Editing a nanobody against ribosomal protein uL29

The target is the large ribosomal subunit protein uL29 from candidate-phyla bacteria: MKRNDIKALHQKTEVELNKELLDLTHSLANMRLQKKVGKLSSVSKLKNLSDDIARIKTILTEKKTQIK

The starting binder is a nanobody: QVQLVESGGGSVQAGGSLRLSCAASGKIADYLGVGWFRQAPGKEREGVAALNLVTGRTYYADSVKGRFTVSLDNAKNTVYLQMNSLKPEDTALYYCAAAERYTSEPLEPENYDYWGQGTQVTVSA

A model of the two together, with the target as the first chain:
């Protein structure tokens, strides 16, 4: 993810982040199935999406632990 | 890396329609995002329409909602921008762009990695 995008994600609420994460995780699972049956054309797309999802999960965890 | 080439620009009277095409040297569906941007003389480049290639969601600037439609034809490896009800303020150089990474800000030019040279759209009163 680019720095500007990471900054924008930190400004989102937990609800917004969870919604984005759900959509992306569903798409990632579908891509992994396509790879398993030999129909995925781009391994780099899969890796990039997986890395970006991991970043969003980290941001979400940081927000959850910042309770006063 | 991908090379992007826009086409379909031209001159049209207000109220008219144009369809822009963006052809790519590599498979567009292998990227995480694709978008259309525009720049009028003396103005900053702005996002017009974008397609999230992961989720299939589309995004539009408020100024073009209901008039413009972005789409991908996978078989032709081409991104389209259908522009209807054109106004003089739509006059600009239009660019196609692709992103290798997910973006939560799909209309922001800074989030895109590869750019075409642009195609001119001129809308006369």
């Amino acid at each position: 993810m680019k720095r500007n995008d990471i900054k924008a994600l930190h400004q989102k609420t937990e609800v917004e982040l969870n919604k984005e994460l759900l959509d992306l995780t569903h798409s990632l699972a579908n891509m992994r199935l396509q790879k398993k049956v030999g129909k995925l054309s781009s391994v780099s797309k899969l890796k990039n999406l997986s890395d970006d999802i991991a970043r969003i999960k980290t941001i979400l965890t940081e927000k959850k632990t910042q309770i006063k | 890396q991908v090379q992007l080439v826009e086409s379909g620009g031209g001159s049209v009277q207000a109220g008219g329609s144009l369809r822009l095409s963006c052809a790519a040297s590599g498979k567009i569906a292998d990227y995480l995002g694709v978008g259309w941007f525009r720049q009028a003389p003396g103005k900053e480049r702005e996002g017009v329409a974008a397609l999230n290639l992961v989720t299939g969601r589309t995004y539009y600037a408020d100024s073009v909602k209901g008039r413009f439609t972005v789409s991908l034809d996978n078989a032709k490896n081409t991104v389209y921008l259908q522009m209807n009800s054109l106004k003089p303020e739509d006059t600009a150089l239009y660019y196609c762009a692709a992103a290798e990474r997910y973006t939560s800000e799909p209309l922001e030019p800074e989030n895109y990695d590869y750019w075409g040279q642009g195609t001119q759209v001129t809308v006369s009163a």

Residues are numbered sequentially along each chain, not by an antibody scheme. Every structure and binding effect here is computed, and none is measured.

The site is mostly helical. The binder's CDR1 lies against target S41, S42, K45, N48 and L49, and CDR2 meets D23, L24 and S27. CDR3 reaches the target's N-terminal residues, along with E20 and D52. Each round edits the best design so far, called the reference.

Binder L32 packs against target K45, N48 and L49, while binder R101 rests on N48 and forms a salt bridge with D52. What does L32F/R101S do? Predicted binding is improved, and this becomes the reference. F32 keeps the same neighbours, whereas S101 gives up the salt bridge and only grazes target M1 and K2. Binder E100 and Y102 also let go of target N48 and D52, respectively. The aromatic ring may cover its patch more fully, but this pair cannot tell us which edit helps.

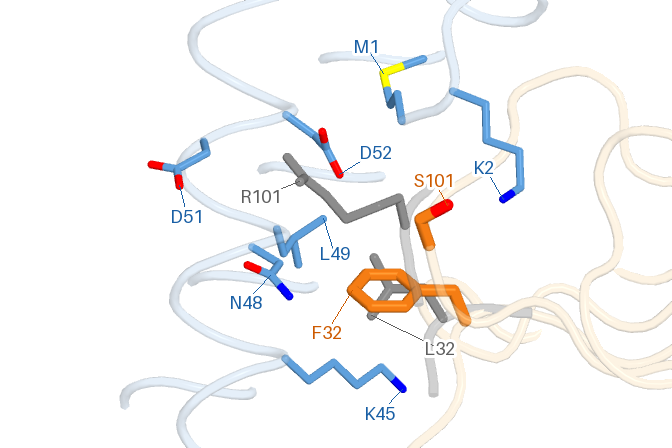
L32F/R101S near target M1, K2, K45, N48, L49 and D52, with old side chains gray, new ones orange and target residues blue. Throughout, dashed lines are the polar contacts of just the one model drawn; only those that persist from model to model count as bonds in the text.

How about R57K/E105D/E108R? Binder R57 pairs with target D23, binder E105 lies on A8 and pairs with K12, and binder E108 has no steady contact. The set is predicted to boost binding and is carried forward. K57 keeps the salt bridge, D105 just brushes target D5, and R108 stays free. Binder S104 trades a hydrogen bond to target D5 for one to E20. The loop may sit better, though no single edit can claim the gain.

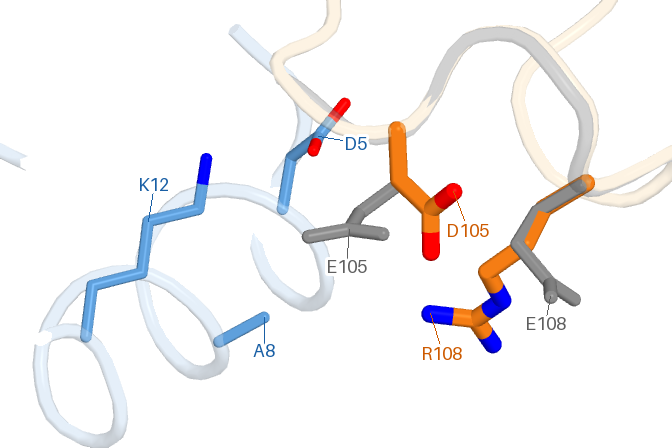
E105D/E108R with target D5, A8 and K12.

Binder F32 rests on target K45, N48 and L49, binder S104 hydrogen-bonds to D5, K12 and E20, and binder N111 skims K2 and D5. What follows from F32D/S104Y/N111Y? Predicted binding is greatly reduced, and the reference stands. No reliable bound arrangement emerges, so new contacts cannot be read. A charge on a greasy patch and a bulky ring in a small polar space are both plausible causes.

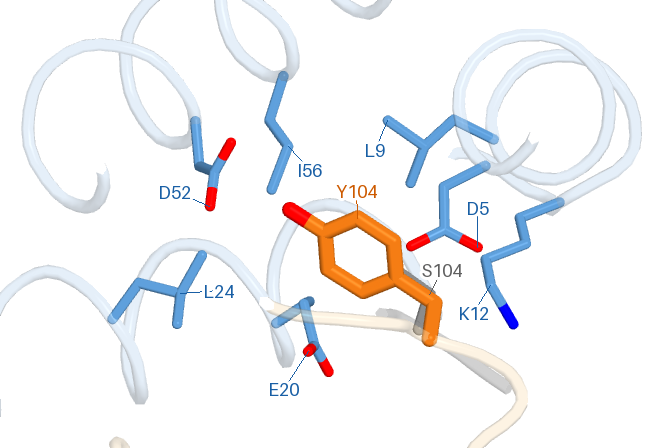
S104Y with target D5, L9, K12 and E20.

Binder A29 hydrogen-bonds to target K45 through the backbone. Does A29D make a difference? Predicted binding is essentially unchanged, and the edit is not kept. D29 makes the same bond and adds no salt bridge, suggesting that this side chain has little part in the interface.

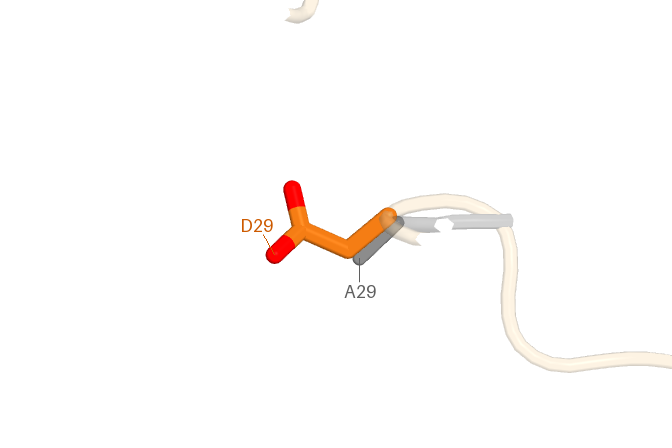
A29D, with no target residue close enough to be drawn.

Next door, binder D30 hydrogen-bonds to target S41 and packs against S42. What happens with D30Y? It is predicted to diminish binding and is dropped. Y30 lies against both serines but loses the hydrogen bond, and binder K27 loses its hold on S41 too. This loop of the target seems to favor a small polar partner over a ring.

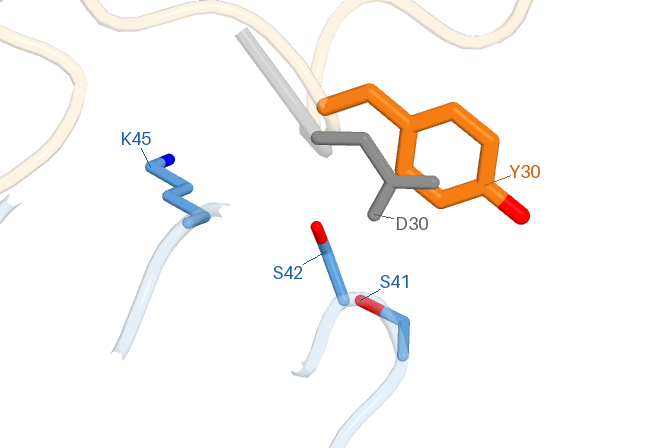
D30Y with target S41, S42 and K45.

Binder T103 hydrogen-bonds to target D5, so what would you expect from T103A? Predicted binding is reduced, and threonine stays. A103 hardly reaches D5 and has no hydroxyl to offer its carboxylate. Binder S104 and D105 pick up hydrogen bonds, but these apparently do not make up the loss.

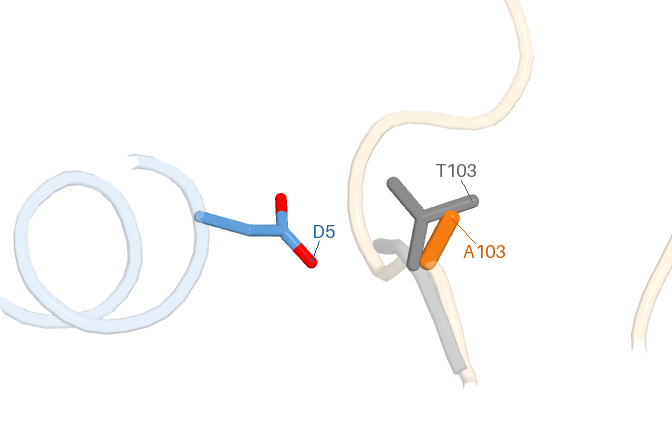
T103A with target D5.

What about L53F/Y102D/N111F? Binder L53 makes a backbone hydrogen bond to target K45, and binder N111 lightly touches K2 and D5. Binder Y102 packs against M1, E20 and L24 and hydrogen-bonds to E20. Predicted binding falls sharply, with no dependable docking, and the edits are discarded. Replacing a well-packed ring with a negative charge near target E20 could be costly, although either new phenylalanine might contribute.

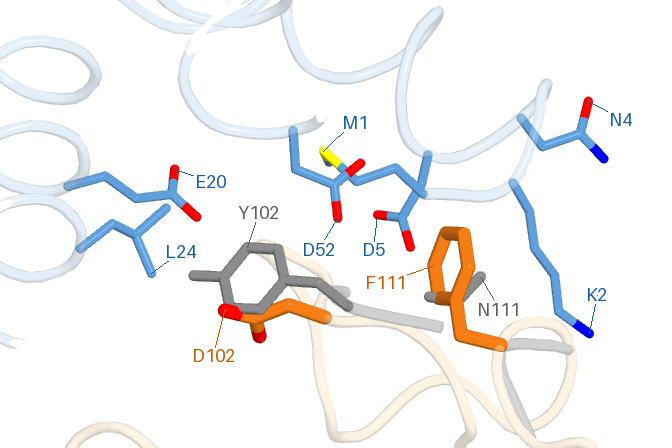
Y102D/N111F, laid onto the earlier design's pose, with target M1, K2, D5, E20 and L24.

Binder V54 packs on target L24 and L49 and makes a backbone hydrogen bond to S27, while binder D113 forms a salt bridge with K2. How does V54S/D113E fare? It is predicted to diminish binding greatly, leaving the reference in place. The complex cannot be modelled with confidence. Serine would offer the two leucines little nonpolar surface, and glutamate keeps the charge but changes its reach, so either edit could be responsible.

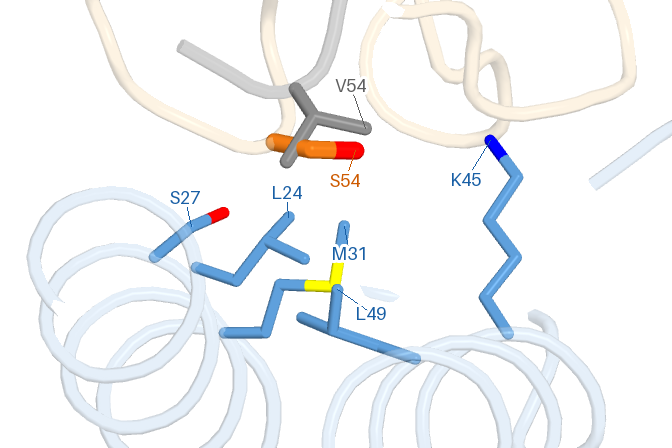
V54S with target L24, S27, K45 and L49.

Binder N111 sits at the fringe of target K2 and D5. Where does N111L lead? Predicted binding is reduced, so asparagine remains. L111 does pack against both residues, but binder S104 loses its hydrogen bond to target E20. A greasy side chain probably suits these charged neighbours poorly, despite the closer contact.

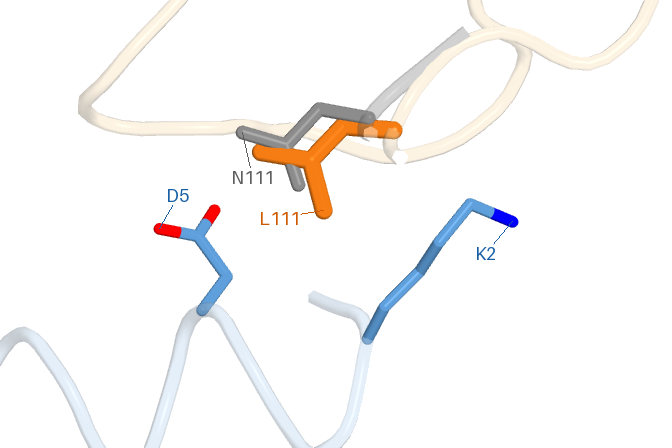
N111L with target K2 and D5.

Take T103R/Y112D, where binder T103 hydrogen-bonds to target D5 and binder Y112 only skims K2. What results? Predicted binding is much reduced, and neither edit is retained. D112 gains a backbone hydrogen bond to K2, but R103 forms no salt bridge and scarcely meets D5. Farther off, binder K27 releases target S41 and binder V54 leaves L24. The lost hydroxyl may matter, as with alanine, though the edits cannot be separated.

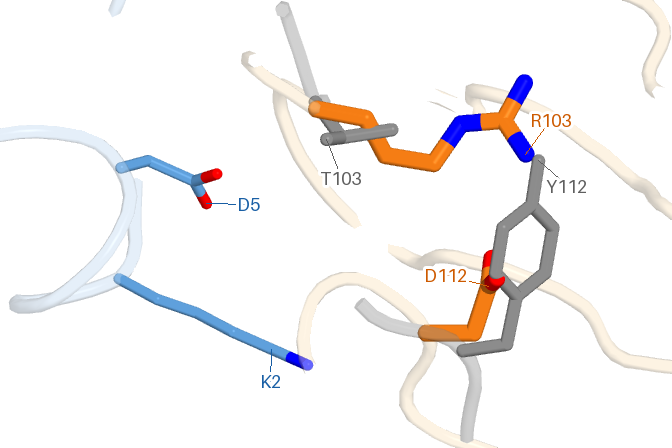
T103R/Y112D with target K2 and D5.

Binder Y102 lies among target M1, E20 and L24, and binder Y112 is at the edge of K2. What does Y102R/Y112I bring? A large drop in predicted binding, with no trustworthy pose, so the reference holds. Arginine might complement target E20, but it lacks tyrosine's ring. Both variants replacing Y102 fare badly, which hints that the ring matters more than charge, though each carries other edits.

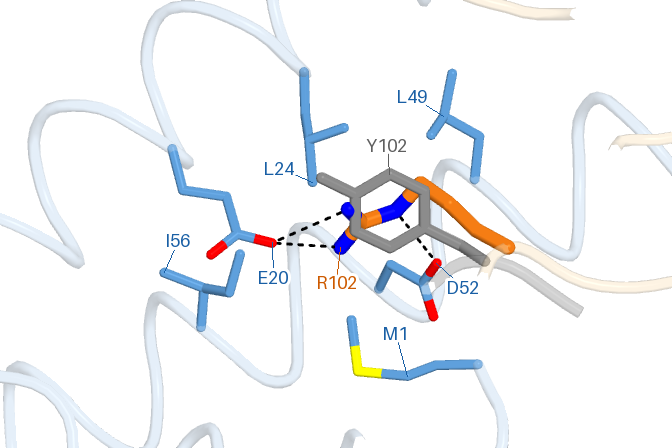
Y102R with target M1, E20, L24 and D52.

Binder S104 makes backbone hydrogen bonds to target D5 and K12 and also bonds to E20. What does the extra methyl of S104T do? Predicted binding is improved, giving a new reference. T104 still hydrogen-bonds to these residues and now packs against target D5 and L9. Threonine likely fills a little spare room while preserving the hydroxyl, room that may be too small for the tyrosine tried earlier.

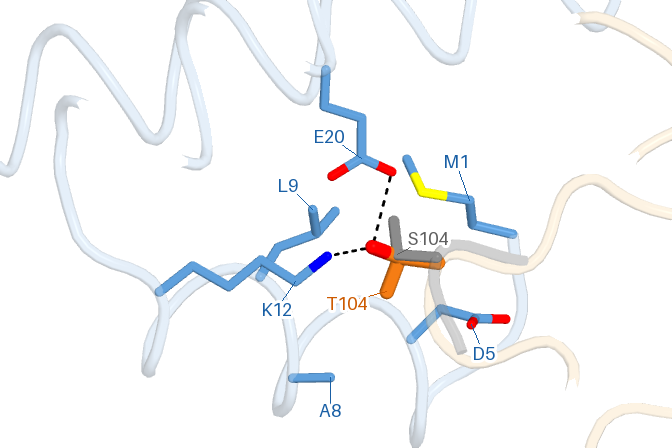
S104T with target D5, L9, K12 and E20.

Now binder K57 pairs with target D23, binder S101 hydrogen-bonds to K2, and binder T104 nestles by D5, L9, K12 and E20. What if K57R/S101R/T104S restores the starting residues? This is predicted to diminish binding sharply and is set aside. R57 keeps the salt bridge but lies near the like charge of target K19. R101 loses the bond to K2 without regaining D52, and S104 loses the packing on D5 and L9. The previous round suggests that the missing methyl explains at least part of the drop.

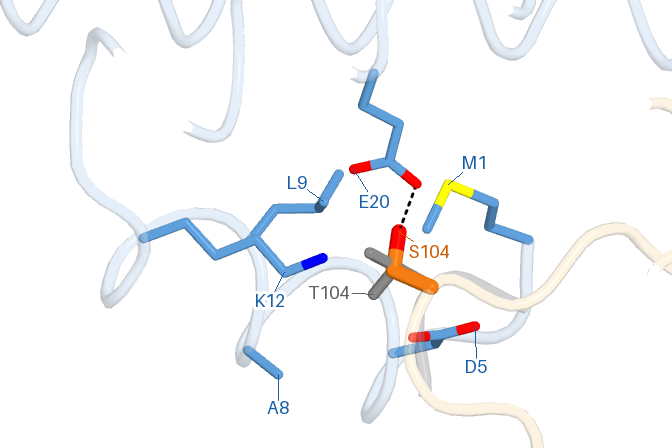
T104S with target D5, L9, K12 and E20.

And A29D/K57R, with binder A29 bonded through the backbone to target K45 and binder K57 paired with D23? Predicted binding stays about level, and the reference is kept. Both interactions survive. Either positive residue appears to serve at 57, which points to positions 101 and 104 for the preceding loss.

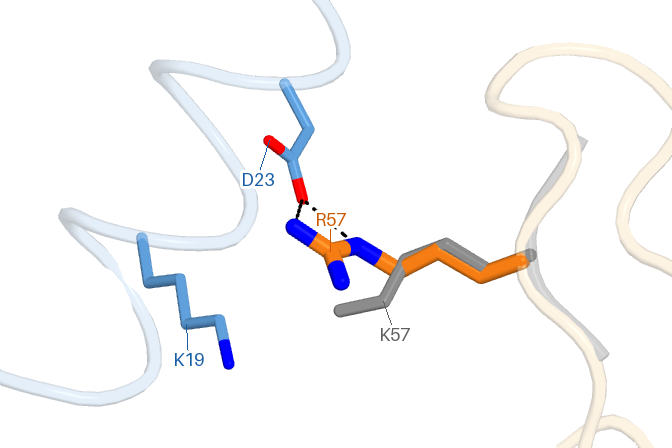
K57R with target K19 and D23.

Binder F32 covers target K45, N48 and L49. What does F32L do by itself? Predicted binding is greatly reduced, so phenylalanine stays. L32 has the same neighbours, but binder Y31 loses its backbone bond to target K45, and binder Y102 shifts from M1 toward D52. The ring probably fills the patch better and helps position the surrounding loops, supporting a role for L32F in the first round's gain.

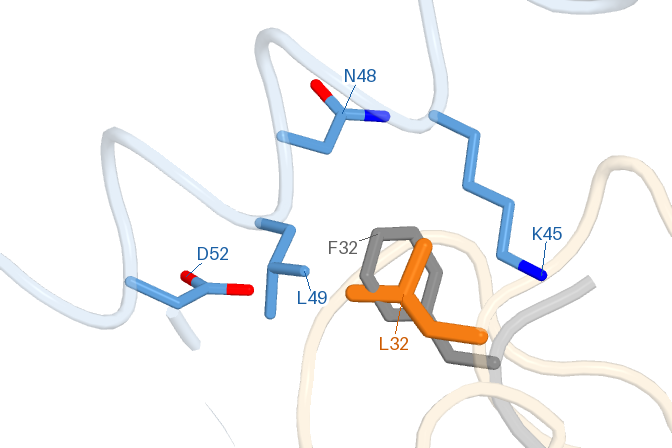
F32L with target K45, N48, L49 and D52.

Binder K27 and D30 both hydrogen-bond to target S41, and binder D113 pairs with K2. How does K27P/D30W/D113H turn out? Predicted binding drops steeply, and the edits are left behind. P27 has no lasting contact, W30 packs on S41 and S42 and bonds to the S41 backbone, and H113 replaces the salt bridge with a hydrogen bond and packing. Each edit removes a charged partner, and any of them may contribute.

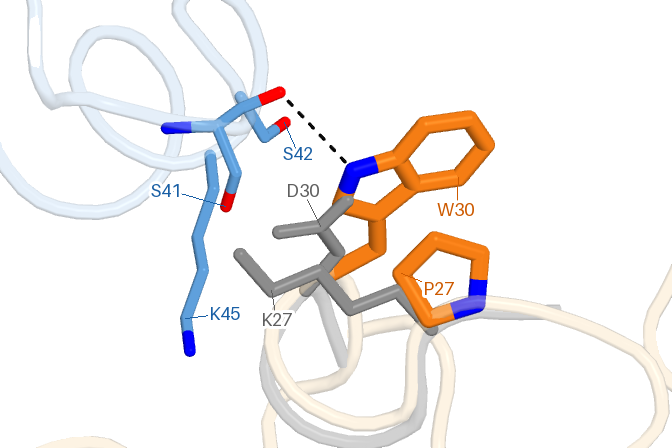
K27P/D30W with target S41, S42 and K45.

The best design is the reference carrying L32F/R57K/R101S/S104T/E105D/E108R. Its interface is modelled confidently, and its predicted binding is greatly improved over the start.

Its sequence is: QVQLVESGGGSVQAGGSLRLSCAASGKIADYFGVGWFRQAPGKEREGVAALNLVTGKTYYADSVKGRFTVSLDNAKNTVYLQMNSLKPEDTALYYCAAAESYTTDPLRPENYDYWGQGTQVTVSA

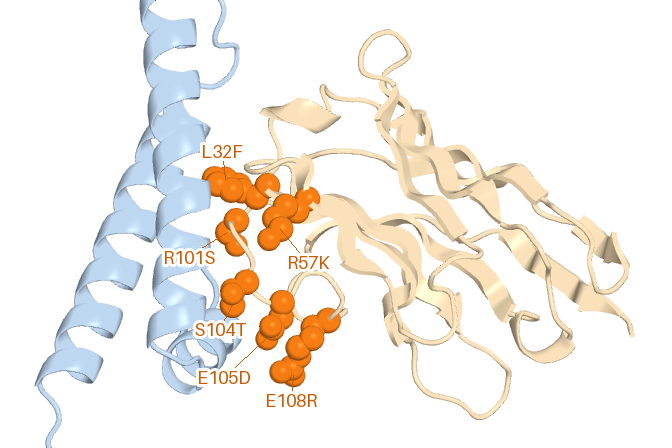
The final complex, with the target pale blue, the binder pale orange and side chains that differ from the start as orange spheres.

So what does this target want? The predictions favor phenylalanine at binder 32 against target K45, N48 and L49. They favor threonines at binder 103 and 104, the first bonding to target D5 and the second combining bonds to K12 and E20 with packing on L9. Aspartate is preferred to tyrosine at binder 30, facing target S41, and lysine or arginine at binder 57 suits target D23.

Evidence from combined edits, which is less certain, supports keeping binder Y102 among target M1, E20 and L24, binder V54 on L24 and L49, binder K27 by S41, and binder S101 and D113 by K2. Binder 29 tolerates alanine or aspartate. The predictions argue against shrinking the ring at 32, removing the hydroxyl at 103, and putting bulky or greasy side chains at the polar positions 30 and 111, even where they add contact.